Q: The target is a protein known as Antitoxin, with this sequence: MKKNNNIQLLGRYIVSDPETCHGKPIFRGTRIFVSDVLEMVAEGMAWETIIEQWHGSITKEVIAEAVRLSSEAFFKHTDEFVLETVAA

The starting minibinder has this one: SAEVELGRIFINLIMKYFGLTEKLVKSLLLIVRAGEPDWKDQIRRRAKENGVSPETIERVVAYLAGIKKMVLDPNQ

The two are predicted to dock like this:
């Protein structure tokens, strides 16, 4: 029953720890799910309102990182697929 | 991996929030990635072909436009 040191820094403010919240991405130093904040962004909530909802524990810089890293992670796979067909 | 999980969160939220299938969301995001001048109209046509309501289509287009400007063209 050895503790696993697979804590992964996904960005400056975002981590994944298999021992915490089933490894779901959270904001470093909190138990706030990245998915919950990204949902607020998706519904068009003003970022100042998002910050107030979490009592200032999440800043504009943190929200911006969450949006950027999640979309880049998805498009990264798409890039690899598209680029793989060019050489043929 | 944890990076793949971030990407999964991205598409899952679009699926959940807008009520769209994974196949449709991937198709729409590839249109965004391609970045042709009429990409918004391509989104509208593809979503309409898949039965998405006009109200939802416009919410999706607005969301993806914001994401594209912020992420794919940060200097625009």
């Amino acid at each position: 029953m050895k503790k696993n040191n697979n804590i992964q820094l996904l960005g400056r403010y975002i981590v994944s720890d298999p021992e915490t919240c089933h490894g779901k991405p959270i904001f470093r130093g909190t138990r706030i799910f990245v998915s919950d904040v990204l949902e607020m962004v998706a519904e068009g909530m003003a970022w100042e309102t998002i910050i107030e909802q979490w009592h200032g524990s999440i800043t504009k810089e943190v929200i911006a990182e969450a949006v950027r890293l999640s979309s880049e992670a998805f498009f990264k796979h798409t890039d690899e697929f598209v680029l793989e067909t060019v050489a043929a | 991996s944890a990076e793949v999980e971030l990407g999964r969160i991205f598409i899952n939220l679009i699926m959940k929030y807008f009520g769209l299938t994974e196949k449709l969301v991937k198709s729409l995001l590839l249109i965004v990635r391609a970045g042709e001048p009429d990409w918004k109209d391509q989104i509208r046509r593809r979503a309409k072909e898949n039965g998405v309501s006009p109200e939802t289509i416009e919410r999706v287009v607005a969301y993806l436009a914001g994401i594209k400007k912020m992420v794919l063209d940060p200097n625009q």

A: Every structure and outcome here comes from computer prediction, and none from an assay.

Q: If we make L6A in the binder, do we lose affinity?

A: Yes, predicted affinity falls steeply. L6, in the binder's first helix, rests against target L10 and P25, and with alanine there the binder cannot be placed with any confidence. A methyl group is probably too short to cover this nonpolar patch. The starting design stays as the template, the best design so far, on which the next variant is built.

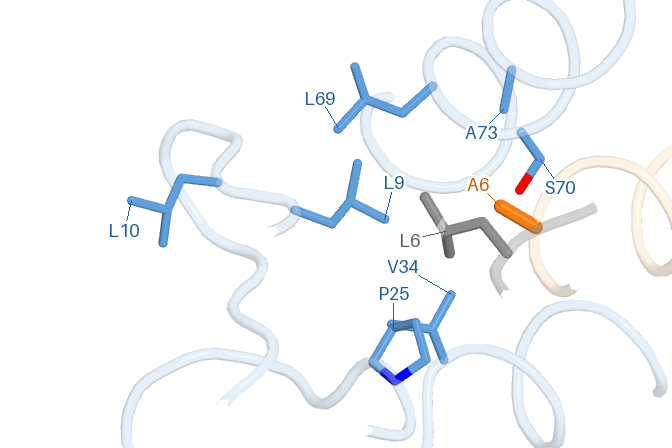
L6A, with the old side chain in gray, the new one in orange, and target residues including L10 and P25 in blue. These views use one predicted model apiece and draw its polar contacts as dashes; the text goes by what most predictions agree on, which may be fewer bonds.

Q: Quick sanity check on K26I: gain, loss, or wash?

A: A predicted gain. Lysine, in helix 2, only grazes target F74, whereas isoleucine settles against both F74 and F81. Elsewhere, binder R8 reaches target F81, and binder R33 loses its salt bridge to target D79. The aromatic rings seem to prefer a hydrophobic neighbor to a charged one. K26I joins the template.

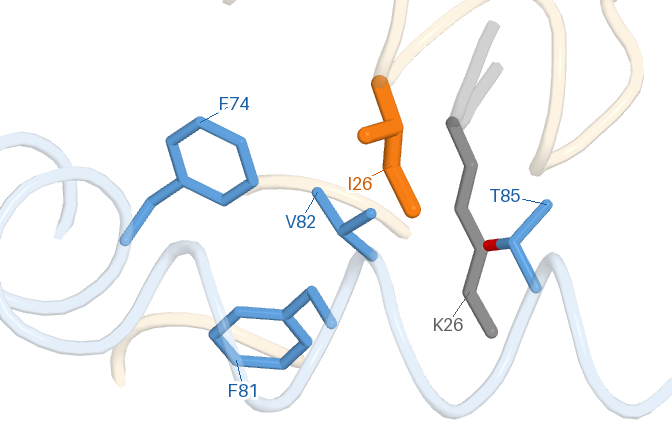
K26I beside target F74, F81, V82 and T85.

Q: Does the I9R variant bind the target less well than the template?

A: No, it is predicted to bind better. In helix 1, isoleucine touches target S35 and L38. Arginine keeps only S35, while binder K16 picks up target E39. Those contacts don't clearly explain the improvement. I9R is carried forward.

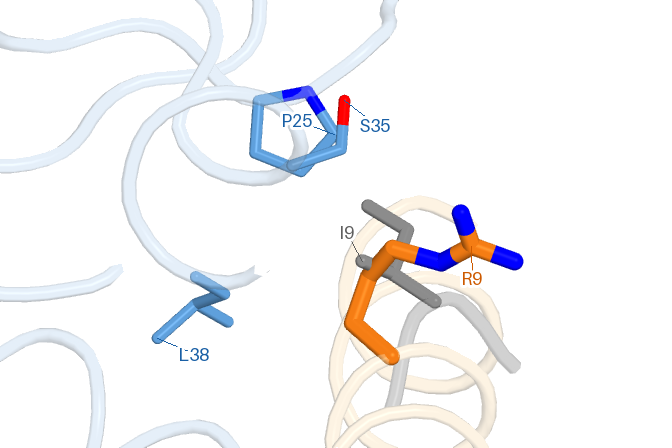
I9R with target P25, S35 and L38.

Q: What does A2I do to the binder's affinity for the target?

A: Nothing meaningful; computed affinity holds steady. Alanine, at the start of helix 1, sits against target L10, while isoleucine merely brushes Q8, L10, S16, G23 and P25. Binder E3 gains contact with target H77, and binder Y17 forms a backbone-to-backbone hydrogen bond with target A42, with no net benefit. The template keeps A2.

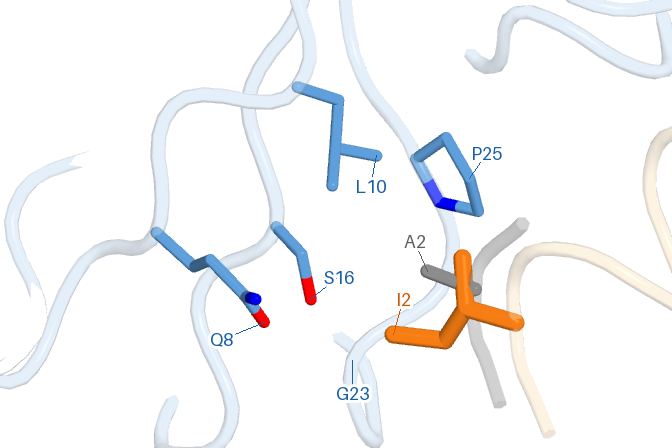
A2I among target Q8, L10, S16, G23 and P25.

Q: If we make M70S, do we lose affinity?

A: No, predicted affinity is kept. Methionine, in helix 4, leans on target R68, and the short serine finds no lasting partner. Binder E3 again gains target H77. The methionine contact appears dispensable, but with no improvement, M70 stays.

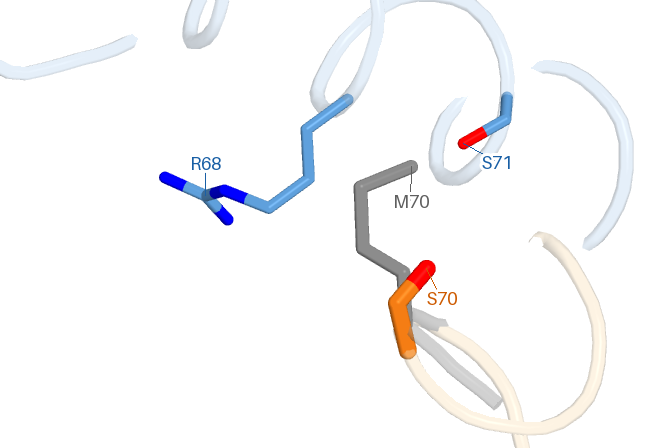
M70S near target R68 and S71.

Q: Is Y17M a gain, a loss, or a wash?

A: A gain in modelled affinity. Tyrosine, in helix 1, lies against target A42 and G44. Methionine retains just A42, and binder K16 lets go of target E39. A flexible nonpolar chain may fit beside A42 more easily than a rigid ring, though the contacts alone don't show that. Y17M enters the template.

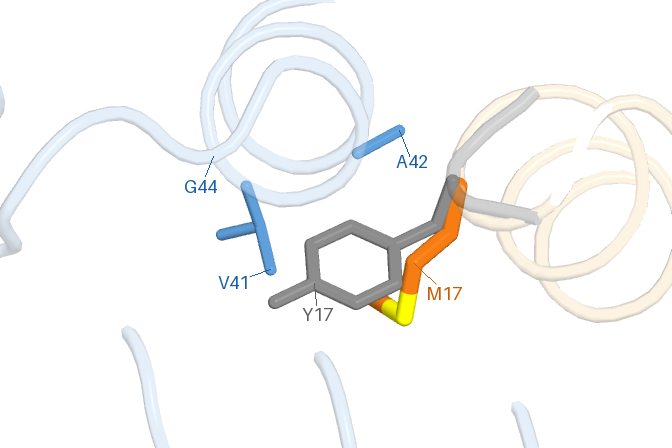
Y17M alongside target V41, A42 and G44.

Q: Does the R33K variant bind less well than the template?

A: No, it is expected to bind just as well. Both side chains reach from helix 2 to target F75 and T78, and lysine adds hydrogen bonds to T78 and the F75 backbone. Binder I67 gains target F75, but binder F10 loses target F74, so the changes may cancel. R33 is retained.

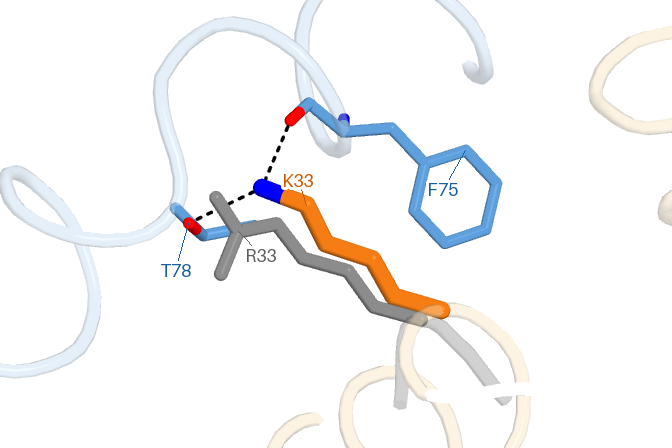
R33K with target F75 and T78.

Q: What does E3S do to affinity?

A: Nothing meaningful, by prediction. Glutamate, early in helix 1, forms a salt bridge with target K76 and both touches and hydrogen-bonds to target H77. Serine preserves the H77 interactions without the salt bridge, suggesting that the charge pair contributes little. The template keeps E3.

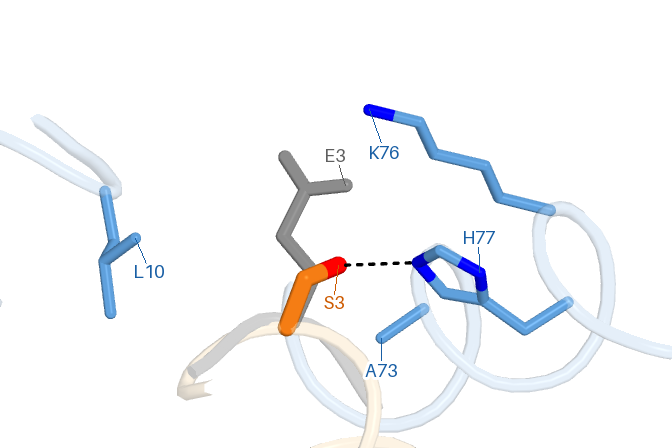
E3S near target A73, K76 and H77.

Q: If we make M17E, do we lose affinity?

A: Yes, predicted affinity drops sharply. Methionine nestles against target A42, while glutamate only skims V41 and A42. Binder L13 also loses target V41, and binder I26 loses target F81. A carboxylate is costly to pull out of water, and this nonpolar surface probably offers it nothing in return. M17 stays.

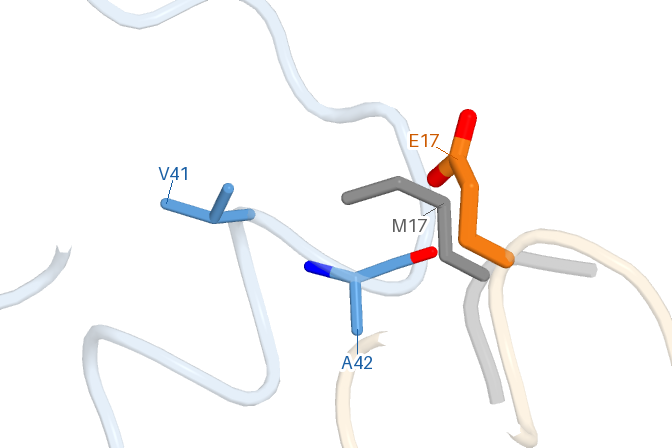
M17E beside target V41 and A42.

Q: Quick check on I26L: gain, loss, or wash?

A: A predicted wash. Isoleucine contacts target F81, whereas leucine contacts F74 and T85. Binder V32 gains target F75 as binder L29 loses it, binder R33 recovers its salt bridge to target D79, and binder E22 no longer sits near the like-charged target E84. Either hydrophobic isomer seems to serve, and I26 remains.

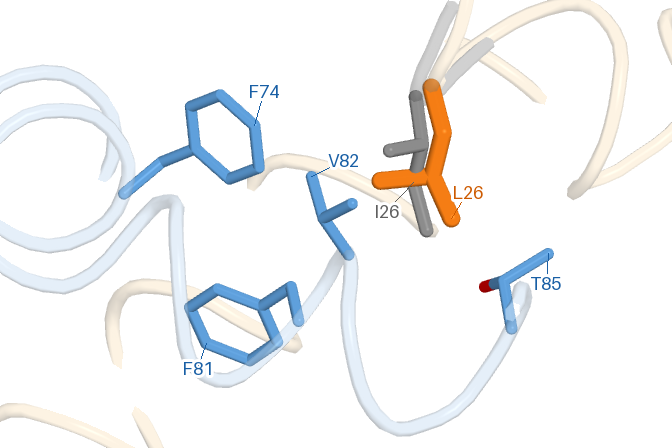
I26L among target F74, F81, V82 and T85.

Q: Does the G7W variant bind less well than the template?

A: Yes, far less well in the prediction. Glycine, in helix 1, lies just within reach of target S70, A73, F74 and F81. Tryptophan presses on A73, F74, H77 and F81, but binder V4 loses target H77 and F81, and binder L6 trades target L10 for S70. New contacts from binder N12 and K16 to target E39 don't compensate. The bulky ring probably wedges the helix out of its seat, so G7 stays.

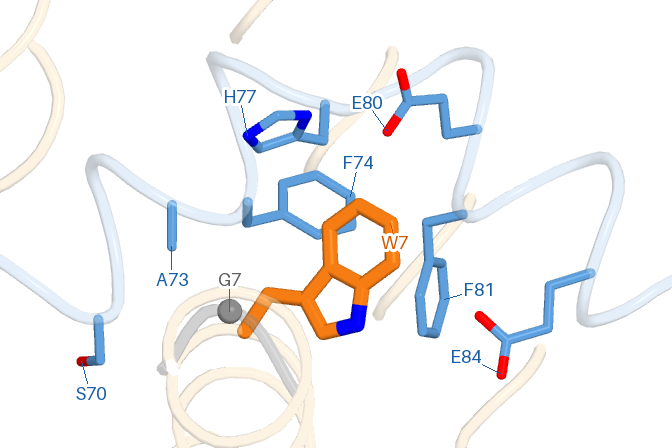
G7W with target residues including A73, F74, H77 and F81.

Q: What does L6Q do to affinity?

A: It lowers computed affinity greatly. Leucine's packing against target L10 and P25 gives way to glancing contacts with L10, L69, S70 and A73. Binder A2 and E5 also lose target L10 and P25, respectively, although binder K16 gains target E39. Together with L6A, this suggests the position needs both bulk and nonpolar character. L6 is kept.

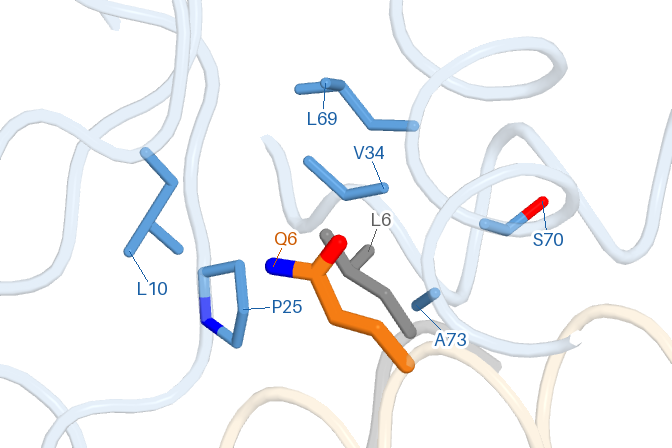
L6Q among target L10, P25, L69, S70 and A73.

Q: If we make R9K, do we lose affinity?

A: Yes, modelled affinity falls. Both residues touch target S35, and binder M17 even gains target V41, so the contacts leave the loss unexplained. Since both are basic, positive charge alone is unlikely to account for arginine's advantage. R9 stays.

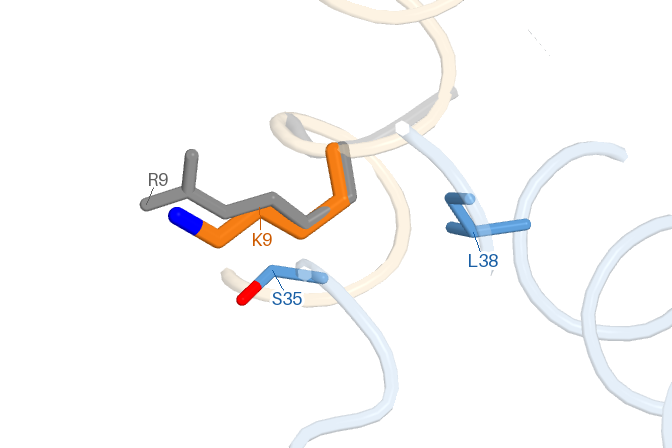
R9K beside target S35 and L38.

Q: And A2L: gain, loss, or wash?

A: A predicted loss. Leucine keeps alanine's contact with target L10 and adds P25, but binder L6 loses L10 and binder E5 loses P25. Farther away, binder M17 leaves target A42, while binder K16 and I67 gain target E39 and F75, respectively. Leucine may compete with its own neighbors in a way the loosely touching isoleucine does not. A2 remains.

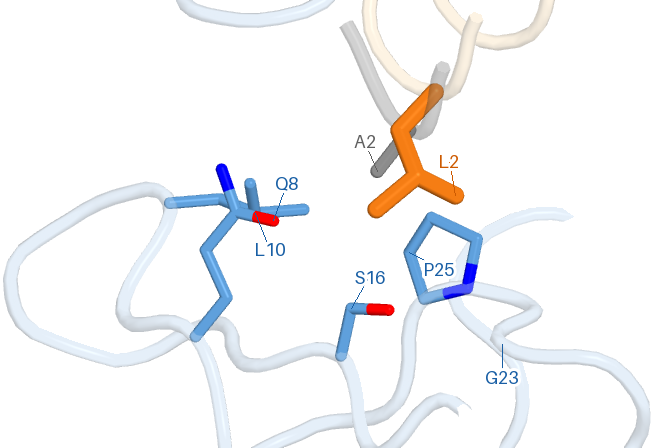
A2L with target Q8, L10, S16, G23 and P25.

Q: Does the L13H variant bind less well than the template?

A: Yes, it is predicted to bind much less well. Leucine, in helix 1, covers target V41 and A42. Histidine keeps both, adds L38 and hydrogen-bonds to its backbone, while binder K16 gains target E39. Burying a polar ring among these nonpolar side chains probably costs more than the extra contacts repay. The template keeps L13.

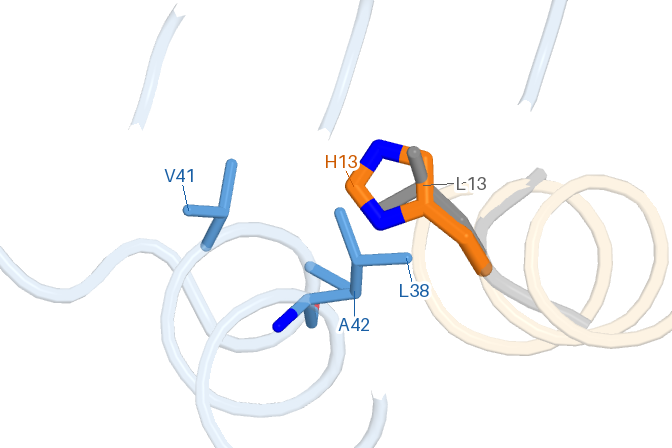
L13H near target L38, V41 and A42.

Q: What does I11L do to affinity?

A: Nothing meaningful; predicted affinity holds. Isoleucine, in helix 1, meets target F74 and F81, and leucine keeps only F74. Binder K16 and M17 gain target E39 and V41, respectively, perhaps making up the difference. The substitution is not carried forward.

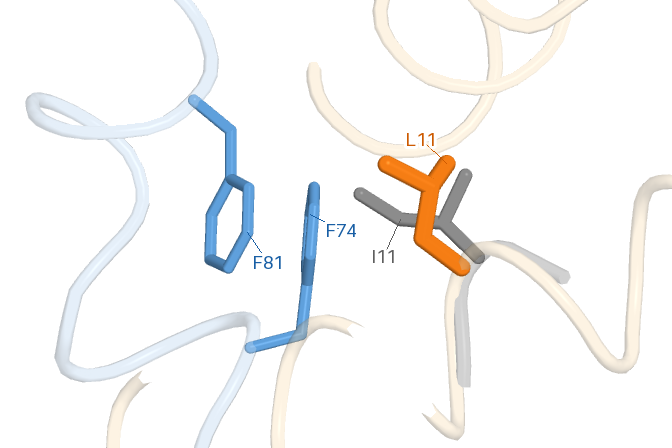
I11L beside target F74 and F81.

Q: Which design ranks best overall?

A: The I9R/Y17M/K26I variant, which has a confidently modelled interface and is predicted to bind far better than the starting design. Its sequence is: SAEVELGRRFINLIMKMFGLTEKLVISLLLIVRAGEPDWKDQIRRRAKENGVSPETIERVVAYLAGIKKMVLDPNQ

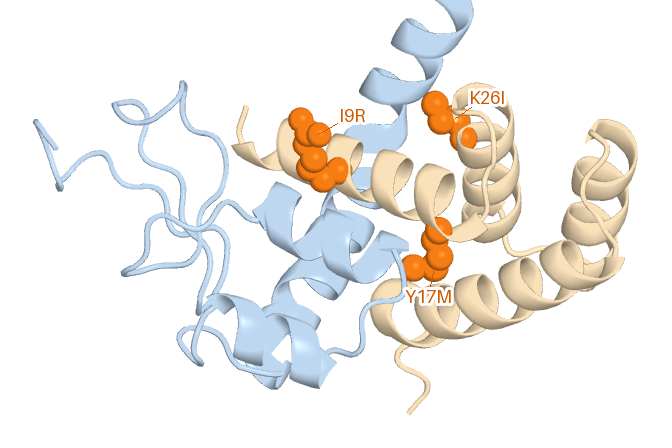
The whole final complex, with the target in pale blue, the binder in pale orange and the I9R/Y17M/K26I side chains as orange spheres.

Q: So what does this target want from a binder?

A: The predictions favor a largely nonpolar interface carried by helix 1 and supported by helix 2. That means leucine at binder position 6 against target L10 and P25, leucine at 13 and methionine at 17 around target V41 and A42, and isoleucine or leucine at 11 and 26 by target F74 and F81. At binder position 9, next to target S35, they prefer arginine to isoleucine or lysine.

They disfavor shrinking binder L6, putting polar or charged side chains at 6, 13, 17 or 26, and adding bulk that may displace neighbors, such as tryptophan for G7 or leucine for A2. Binder positions 3, 33 and 70 tolerate the substitutions tried. Extra contacts alone don't ensure higher predicted affinity, so favor side chains that match the local surface and leave their neighbors' packing intact.